The target is a Rab-GAP TBC domain-containing protein from Eumetazoa.

Target sequence: MIRNIEADSFWCMSKLLDGIQDNYTFAQPGIQNKVKALEELVSRIDEDIHGHFKKYEVEYLQFAFRWMNNLLMRELPLRCTIRLWDTYQVEPTEGFSHFHLYVCAAFLIEWRKEILSMVDFQGLLMLLQNLPTIHWGNEEVGLLLAEAYRLKYMFADAPNHYKR

Starting minibinder: MFTKEDARIAYYIFKKYLRKRAKEEGLGDISEERIERLAAFNANYAYKNNSKDWKIFVADFLQ

The two are predicted to dock like this:
Amino acid sequence: MIRNIEADSFWCMSKLLDGIQDNYTFAQPGIQNKVKALEELVSRIDEDIHGHFKKYEVEYLQFAFRWMNNLLMRELPLRCTIRLWDTYQVEPTEGFSHFHLYVCAAFLIEWRKEILSMVDFQGLLMLLQNLPTIHWGNEEVGLLLAEAYRLKYMFADAPNHYKR
Amino acid sequence: MFTKEDARIAYYIFKKYLRKRAKEEGLGDISEERIERLAAFNANYAYKNNSKDWKIFVADFLQ
């Protein structure tokens, strides 16, 4: 019994790692590149939020590094993180990393009114680093995911307008 | 840089962290199987994003 449990855990780890194929030969994009992708995405989705960050000199890296590095685990209650990560696990292979960009964009948009109401650098940055999600549950995560899917459908990484 | 052995170590660190958070946040009845799946998912993500900063990534979960 105990031996089988340990073998199952290792096998699950091995199956998840198989999705990479190359243990040392392929560098994934760094977290900084993911933050740049988020900035580009937000600049297209919500010019008011993006312009507000530029006006008050808030850089995406100052708040979104943690969002990318920890897949929002530091931003959400664990009950929400579980639901979010379960959704990620059923996405086809490379899909969840791309989808996470839209989840982060939807997360920013959720707080649009609060973001636009902050009219100095410190207030805006403090808000972005402490978004008030402590009371979030299944409903809030469900709405977040729905908005992320809607944004992905509308703004997906389709080629420039279309393939040439 | 981030080896399969590093990923195994990260996996056990993530399990410890998730058990702690589950207890603190009122999810003490979460199954060990679910903890293991979440920890494996997180370790795989760390592995895919391995870089010179992987130790910083793992250290976030020791706090």

Every structure and outcome here is a computed prediction, and none is a laboratory measurement.

Gain, loss or no change from the binder mutation I56E?

Prediction: Gain. In helix 3, I56 has no steady contact with the target, and E56 only grazes target T25. The pose shifts, and binder Y11 and Y47 lose their packing on target M13 and I20, so the contacts do not explain the gain. This candidate becomes the working design.

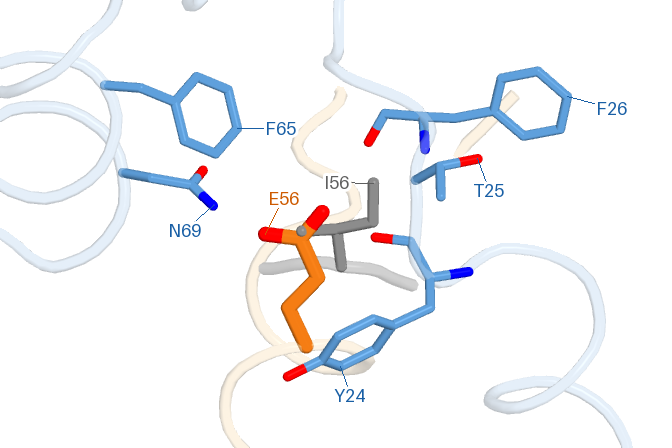
I56E near target T25, F26 and F65, with the old binder laid onto the new pose, the old side chain gray, the new one orange and target residues blue. Only one of the repeated predictions is pictured each time, with dashes for its possible hydrogen bonds; only those that persist from model to model count as bonds in the text.

Is the M1G candidate an improvement over the working design?

Prediction: No, it's on par. The pose moves, but neither methionine nor glycine makes steady contact from the binder's N-terminus. The working design keeps M1.

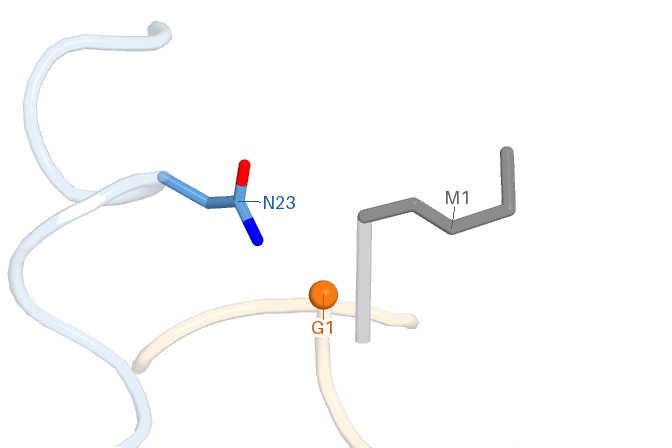
M1G with target N23.

Do I13V, E56D and A59I together weaken or strengthen the binder's modelled grip?

Prediction: Neither, the grip is essentially unchanged. In helix 1, the shorter V13 gives up packing on target M13 and L16. In helix 3, positions 56 and 59 lose faint contacts with target T25 and I20. As the pose shifts, binder F57 settles against target N70, perhaps compensating. None of the three is kept.

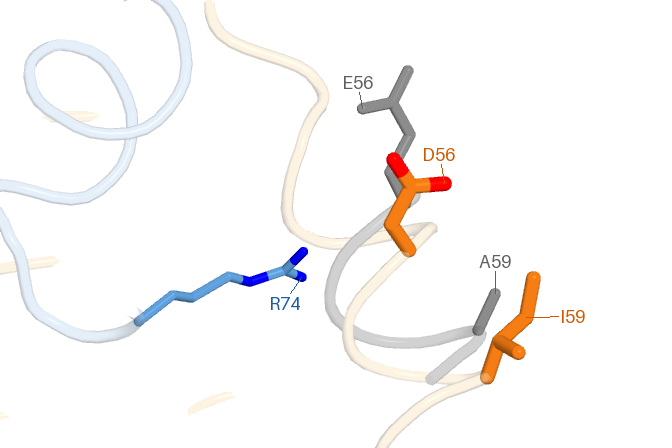
E56D and A59I with target R74, the old binder laid onto the new pose.

Would K52L, F57D, V58F and D60E, all in helix 3, make the binder worse or better?

Prediction: Better. V58 packs on target L16, whereas F58, in a shifted pose, packs on M73, whose flexible, nonpolar side chain suits an aromatic ring. Binder K4 also gains contacts with target L17, I20 and D22. These changes may outweigh the loss of D60's salt bridge to target R74. Position 57 touches only lightly before and after, and position 52 has no steady contact. No single mutation can be credited, and all four join the working design.

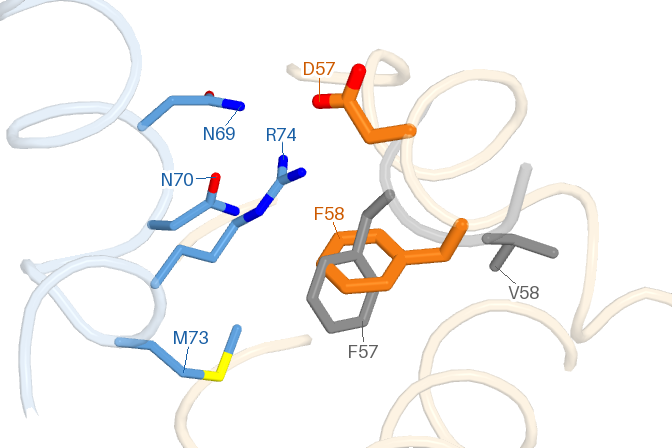
V58F and F57D with target N69, N70, M73 and R74, the old binder laid onto the new pose.

Is the target expected to be bound less tightly after D53S?

Prediction: No, about equally tightly. This helix 3 position trades packing on target F65 for a hydrogen bond to N69, apparently an even exchange. D53 stays.

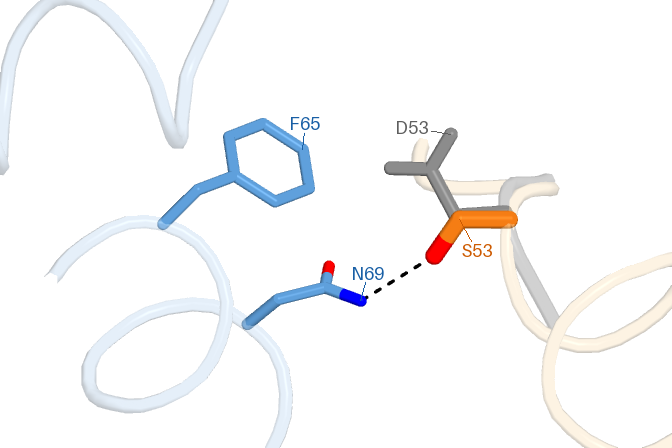
D53S with target F65 and N69.

Gain, loss or no change from K4E, A7K, R21Q and N42Y?

Prediction: A large loss. In helix 1, E4 loses the contacts with target L17, I20 and D22, and K7 loses alanine's packing on L16. Q21 still lies against target L78 but lacks arginine's hydrogen bonds to the backbone of M73 and L76. In helix 2, Y42 keeps the contact with target W85, reaches M73, and hydrogen-bonds to N69 and N70. The pose shifts, and those additions apparently cannot offset the losses. The candidate is dropped.

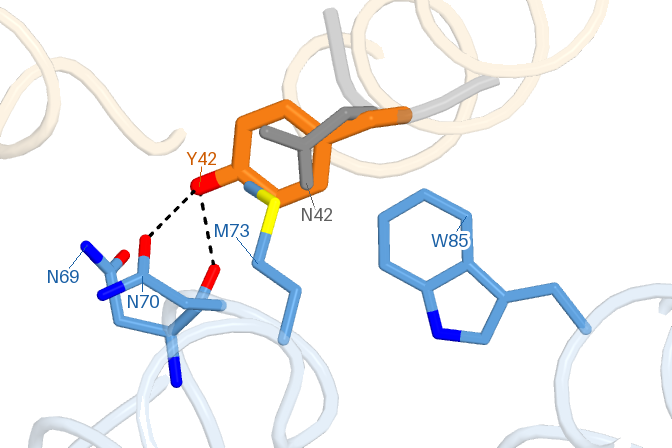
N42Y with target N69, N70, M73 and W85.

Is a candidate with A7K, R21Q, N42Y and D53G an improvement over the working design?

Prediction: No, it's a step backward, though a smaller one than the previous candidate. The three shared mutations behave much as before, and G53 gives up packing on target F65. Binder K4 is retained but still loses its contacts as the pose moves. Suspicion falls on the shared trio, without singling out a member. Nothing is carried forward.

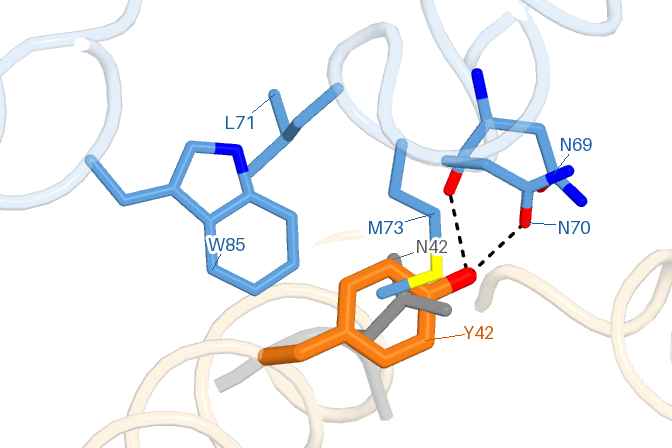
N42Y with target N69, N70, L71, M73 and W85.

Do K4Y, A22M and Y45N weaken or strengthen the modelled grip?

Prediction: They weaken it greatly. Y4 keeps only target L17 among lysine's partners, and M22 skims L78 just as alanine does. In helix 2, N45 still touches target L71 and F96, but its hydrogen bond moves from the backbone of M68 to that of N69. A small polar amide probably covers this nonpolar patch less well than a ring, though K4Y may share the blame. The working design stands.

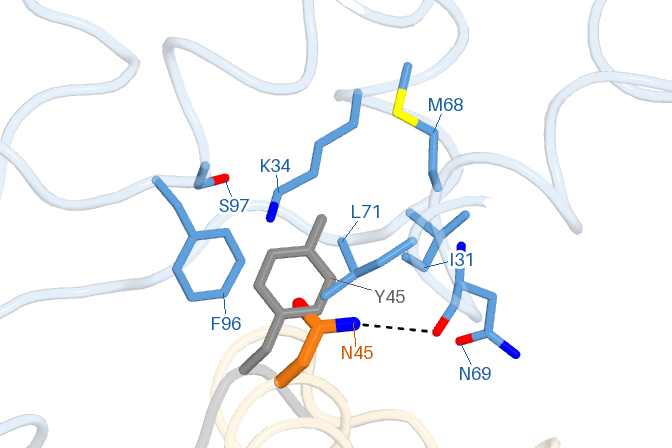
Y45N with target M68, N69, L71 and F96.

Would F41V make the binder worse or better?

Prediction: Much worse. From helix 2, F41 packs among target L71, W85, Y88, Q89 and F96, while valine reaches only Q89. This lone mutation suggests that the largely aromatic pocket needs a big hydrophobic side chain to fill it. F41 stays.

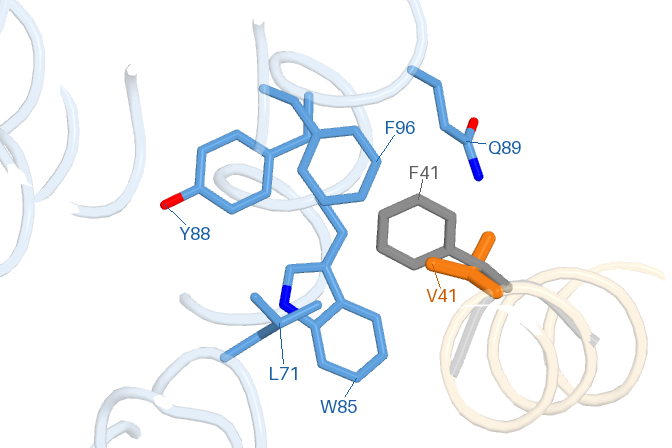
F41V with target L71, W85, Y88, Q89 and F96.

Is the target expected to be bound less tightly after Y17L, E25R and L38T?

Prediction: Yes, far less tightly. In the working design, binder Y17 rests on target M73, E25 hydrogen-bonds to the backbone of L78, and L38 packs on I82 and W85. The candidate yields no reliable pose, so its contacts cannot be read. Shrinking two packing residues and reversing a charge could each contribute. All three are discarded.

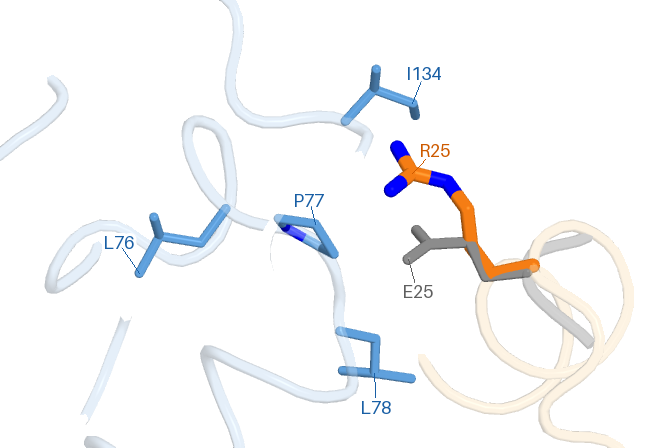
E25R with target L76, P77 and L78, the candidate laid onto the earlier design's pose.

Gain, loss or no change from E25M?

Prediction: A large loss. The carboxylate of E25, in helix 1, accepts a hydrogen bond from the backbone of target L78. Methionine is a poor acceptor and merely packs on P77. Binder R21 also loses its bonds to the backbone of target M73 and L76, suggesting that E25 and R21 hold this loop as a pair. E25 is retained.

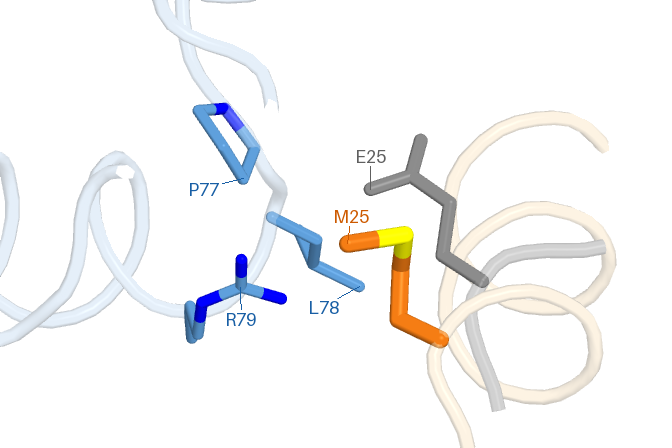
E25M with target P77, L78 and R79.

Is the candidate with L18F, Y45W and K48M an improvement over the working design?

Prediction: Yes, an improvement. In helix 1, L18 only brushes target M73 and L78, whereas F18 packs on both and on W85. In helix 2, W45 keeps tyrosine's contacts with target L71 and F96, adds K34 and S97, and hydrogen-bonds to the backbone of both M68 and N69. Position 48 remains marginal, near target Q28. The larger rings plausibly fill spare room, although neither is tested alone. All three enter the working design.

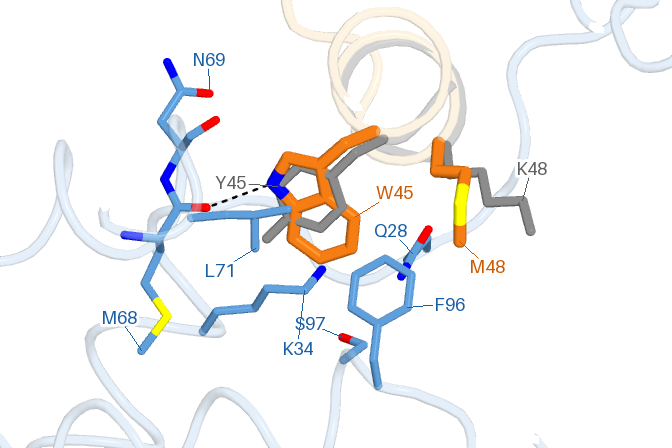
Y45W and K48M with target Q28, K34, M68, N69, L71 and F96.

Does L27A weaken or strengthen the modelled grip?

Prediction: Neither, it is essentially unchanged. Alanine loses most of this loop residue's packing on target L78 and R79. However, binder I30 now packs on target L78 and I82, and binder D29 forms a salt bridge with R79, so neighbours seem able to cover the gap. L27 stays.

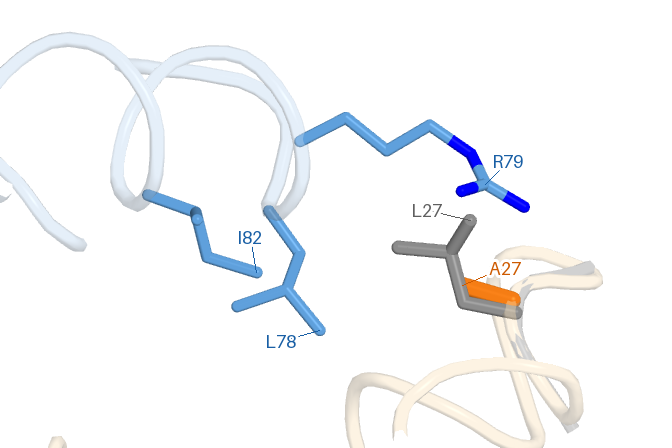
L27A with target L78, R79 and I82.

Would N49S make the binder worse or better?

Prediction: Neither better nor worse. In helix 2, serine keeps the contact with target I31 but loses asparagine's hydrogen bond to K34, which therefore looks dispensable. The mutation is not adopted.

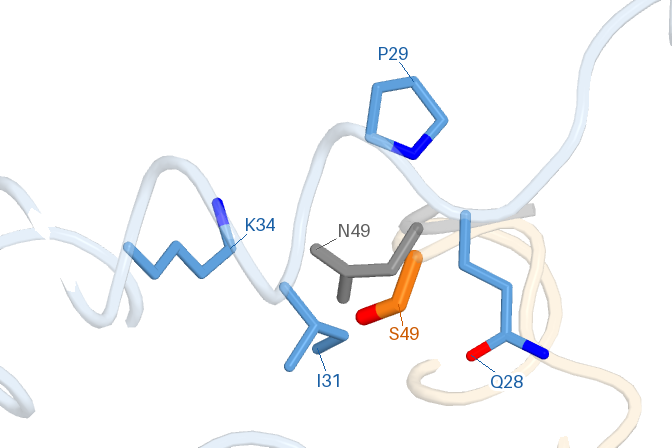
N49S with target I31 and K34.

Is the target expected to be bound less tightly after K15N?

Prediction: No, about equally tightly. The shorter asparagine in helix 1 loses lysine's hydrogen bond to target S9, while binder N44 and M48 gain contacts with target L16 and Q28. The lost bond may be worth little, or these may replace it. K15 stays.

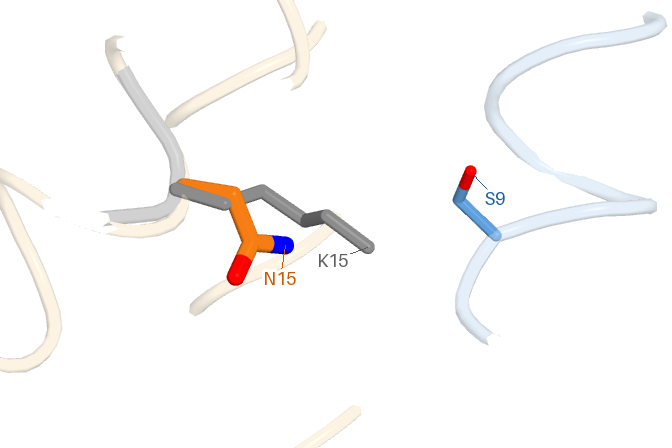
K15N with target S9.

Gain, loss or no change from M1E?

Prediction: No change. M1 just grazes target T25, and glutamate makes no steady contact. As with glycine, the binder's first residue appears to matter little, and the working design is unaltered.

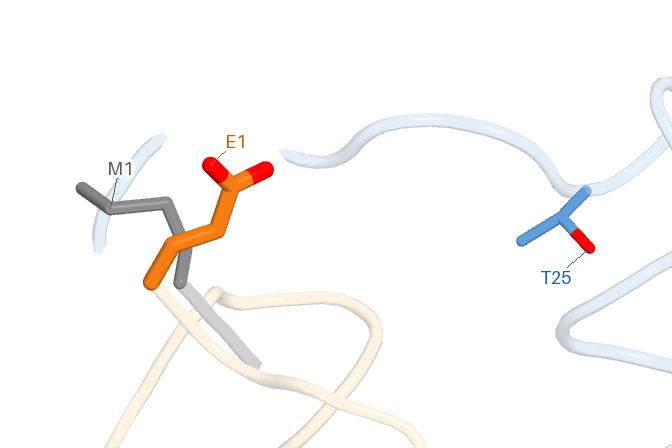
M1E with target T25.

Is a candidate with F18L, E25D and L27Q an improvement over the working design?

Prediction: No, it's a step backward. Returning to leucine at position 18 keeps target M73 but gives up packing on L78 and W85. D25 preserves the hydrogen bond to the backbone of target L78, and Q27 keeps leucine's packing while adding a bond to the backbone of R79. The missing ring is thus the likeliest cause, though the shorter acid may contribute. The candidate is set aside.

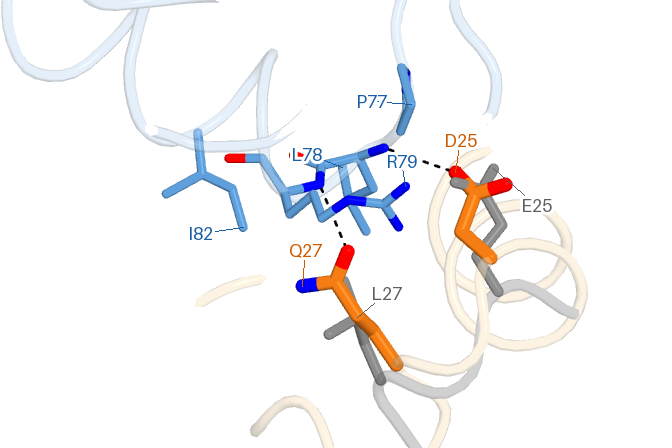
L27Q and E25D with target P77, L78, R79 and I82.

Do N44M, W45M and S51Y weaken or strengthen the modelled grip?

Prediction: They weaken it. M44 packs on target M13, L16 and L17, where asparagine only skims L16, and Y51, in a loop, moves serine's hydrogen bond from target N69 to N70. M45 keeps target L71 and F96 but loses K34, S97 and both backbone hydrogen bonds, and the pose shifts. Tryptophan's breadth and ring NH may matter more than the added packing. None is kept.

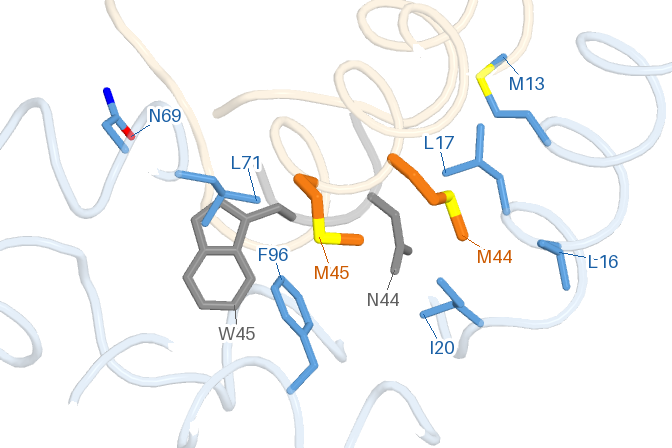
W45M and N44M with target M13, L16, L17, N69, L71 and F96.

Would L38K make the binder worse or better?

Prediction: Much worse. From helix 2, leucine packs on target I82 and W85, while lysine retains only W85. Placing a charge against this nonpolar surface probably carries a desolvation cost on top of the lost packing. L38 stays.

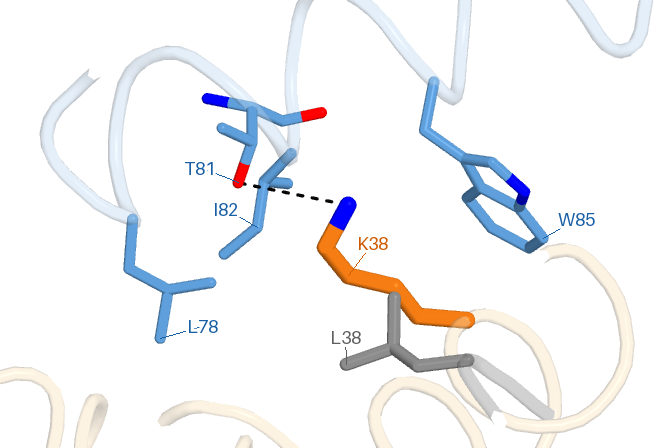
L38K with target L78, T81, I82 and W85.

The best design overall carries I56E, then K52L, F57D, V58F and D60E, then L18F, Y45W and K48M. It is predicted to be far better than the starting design, with a confidently modelled interface.

Final sequence: MFTKEDARIAYYIFKKYFRKRAKEEGLGDISEERIERLAAFNANWAYMNNSLDWKEDFAEFLQ

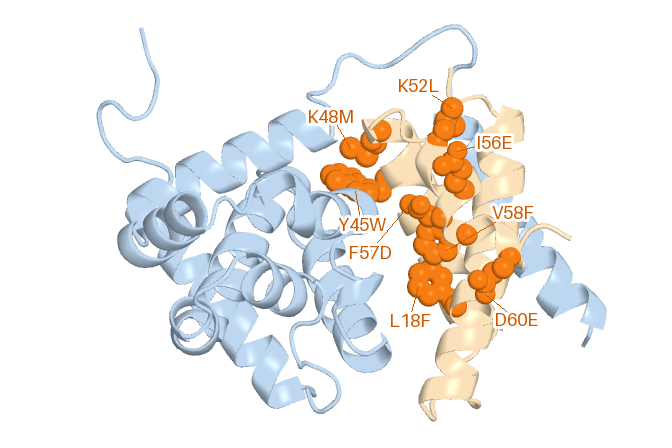
The final complex, with the target pale blue, the binder pale orange and side chains that differ from the start as orange spheres.

The predictions favor a hydrophobic core held in place by hydrogen bonds to the target's backbone. The clearest evidence comes from single mutations. Binder position 41 calls for a large ring in the pocket of target L71, W85, Y88 and F96. Position 38 calls for a nonpolar side chain against target I82 and W85. Position 25 calls for an acceptor such as glutamate at the backbone of target L78, apparently in partnership with binder R21.

Grouped mutations suggest, less firmly, tryptophan at binder position 45, where it both packs and donates hydrogen bonds, and phenylalanine at 18 and 58, against target M73. Binder positions 1, 15, 27, 49 and 53 each tolerate the single substitutions tried. The predictions argue against shrinking the core rings, putting a charge at position 38, or giving up the backbone bonds of R21 and E25, even in exchange for new contacts elsewhere.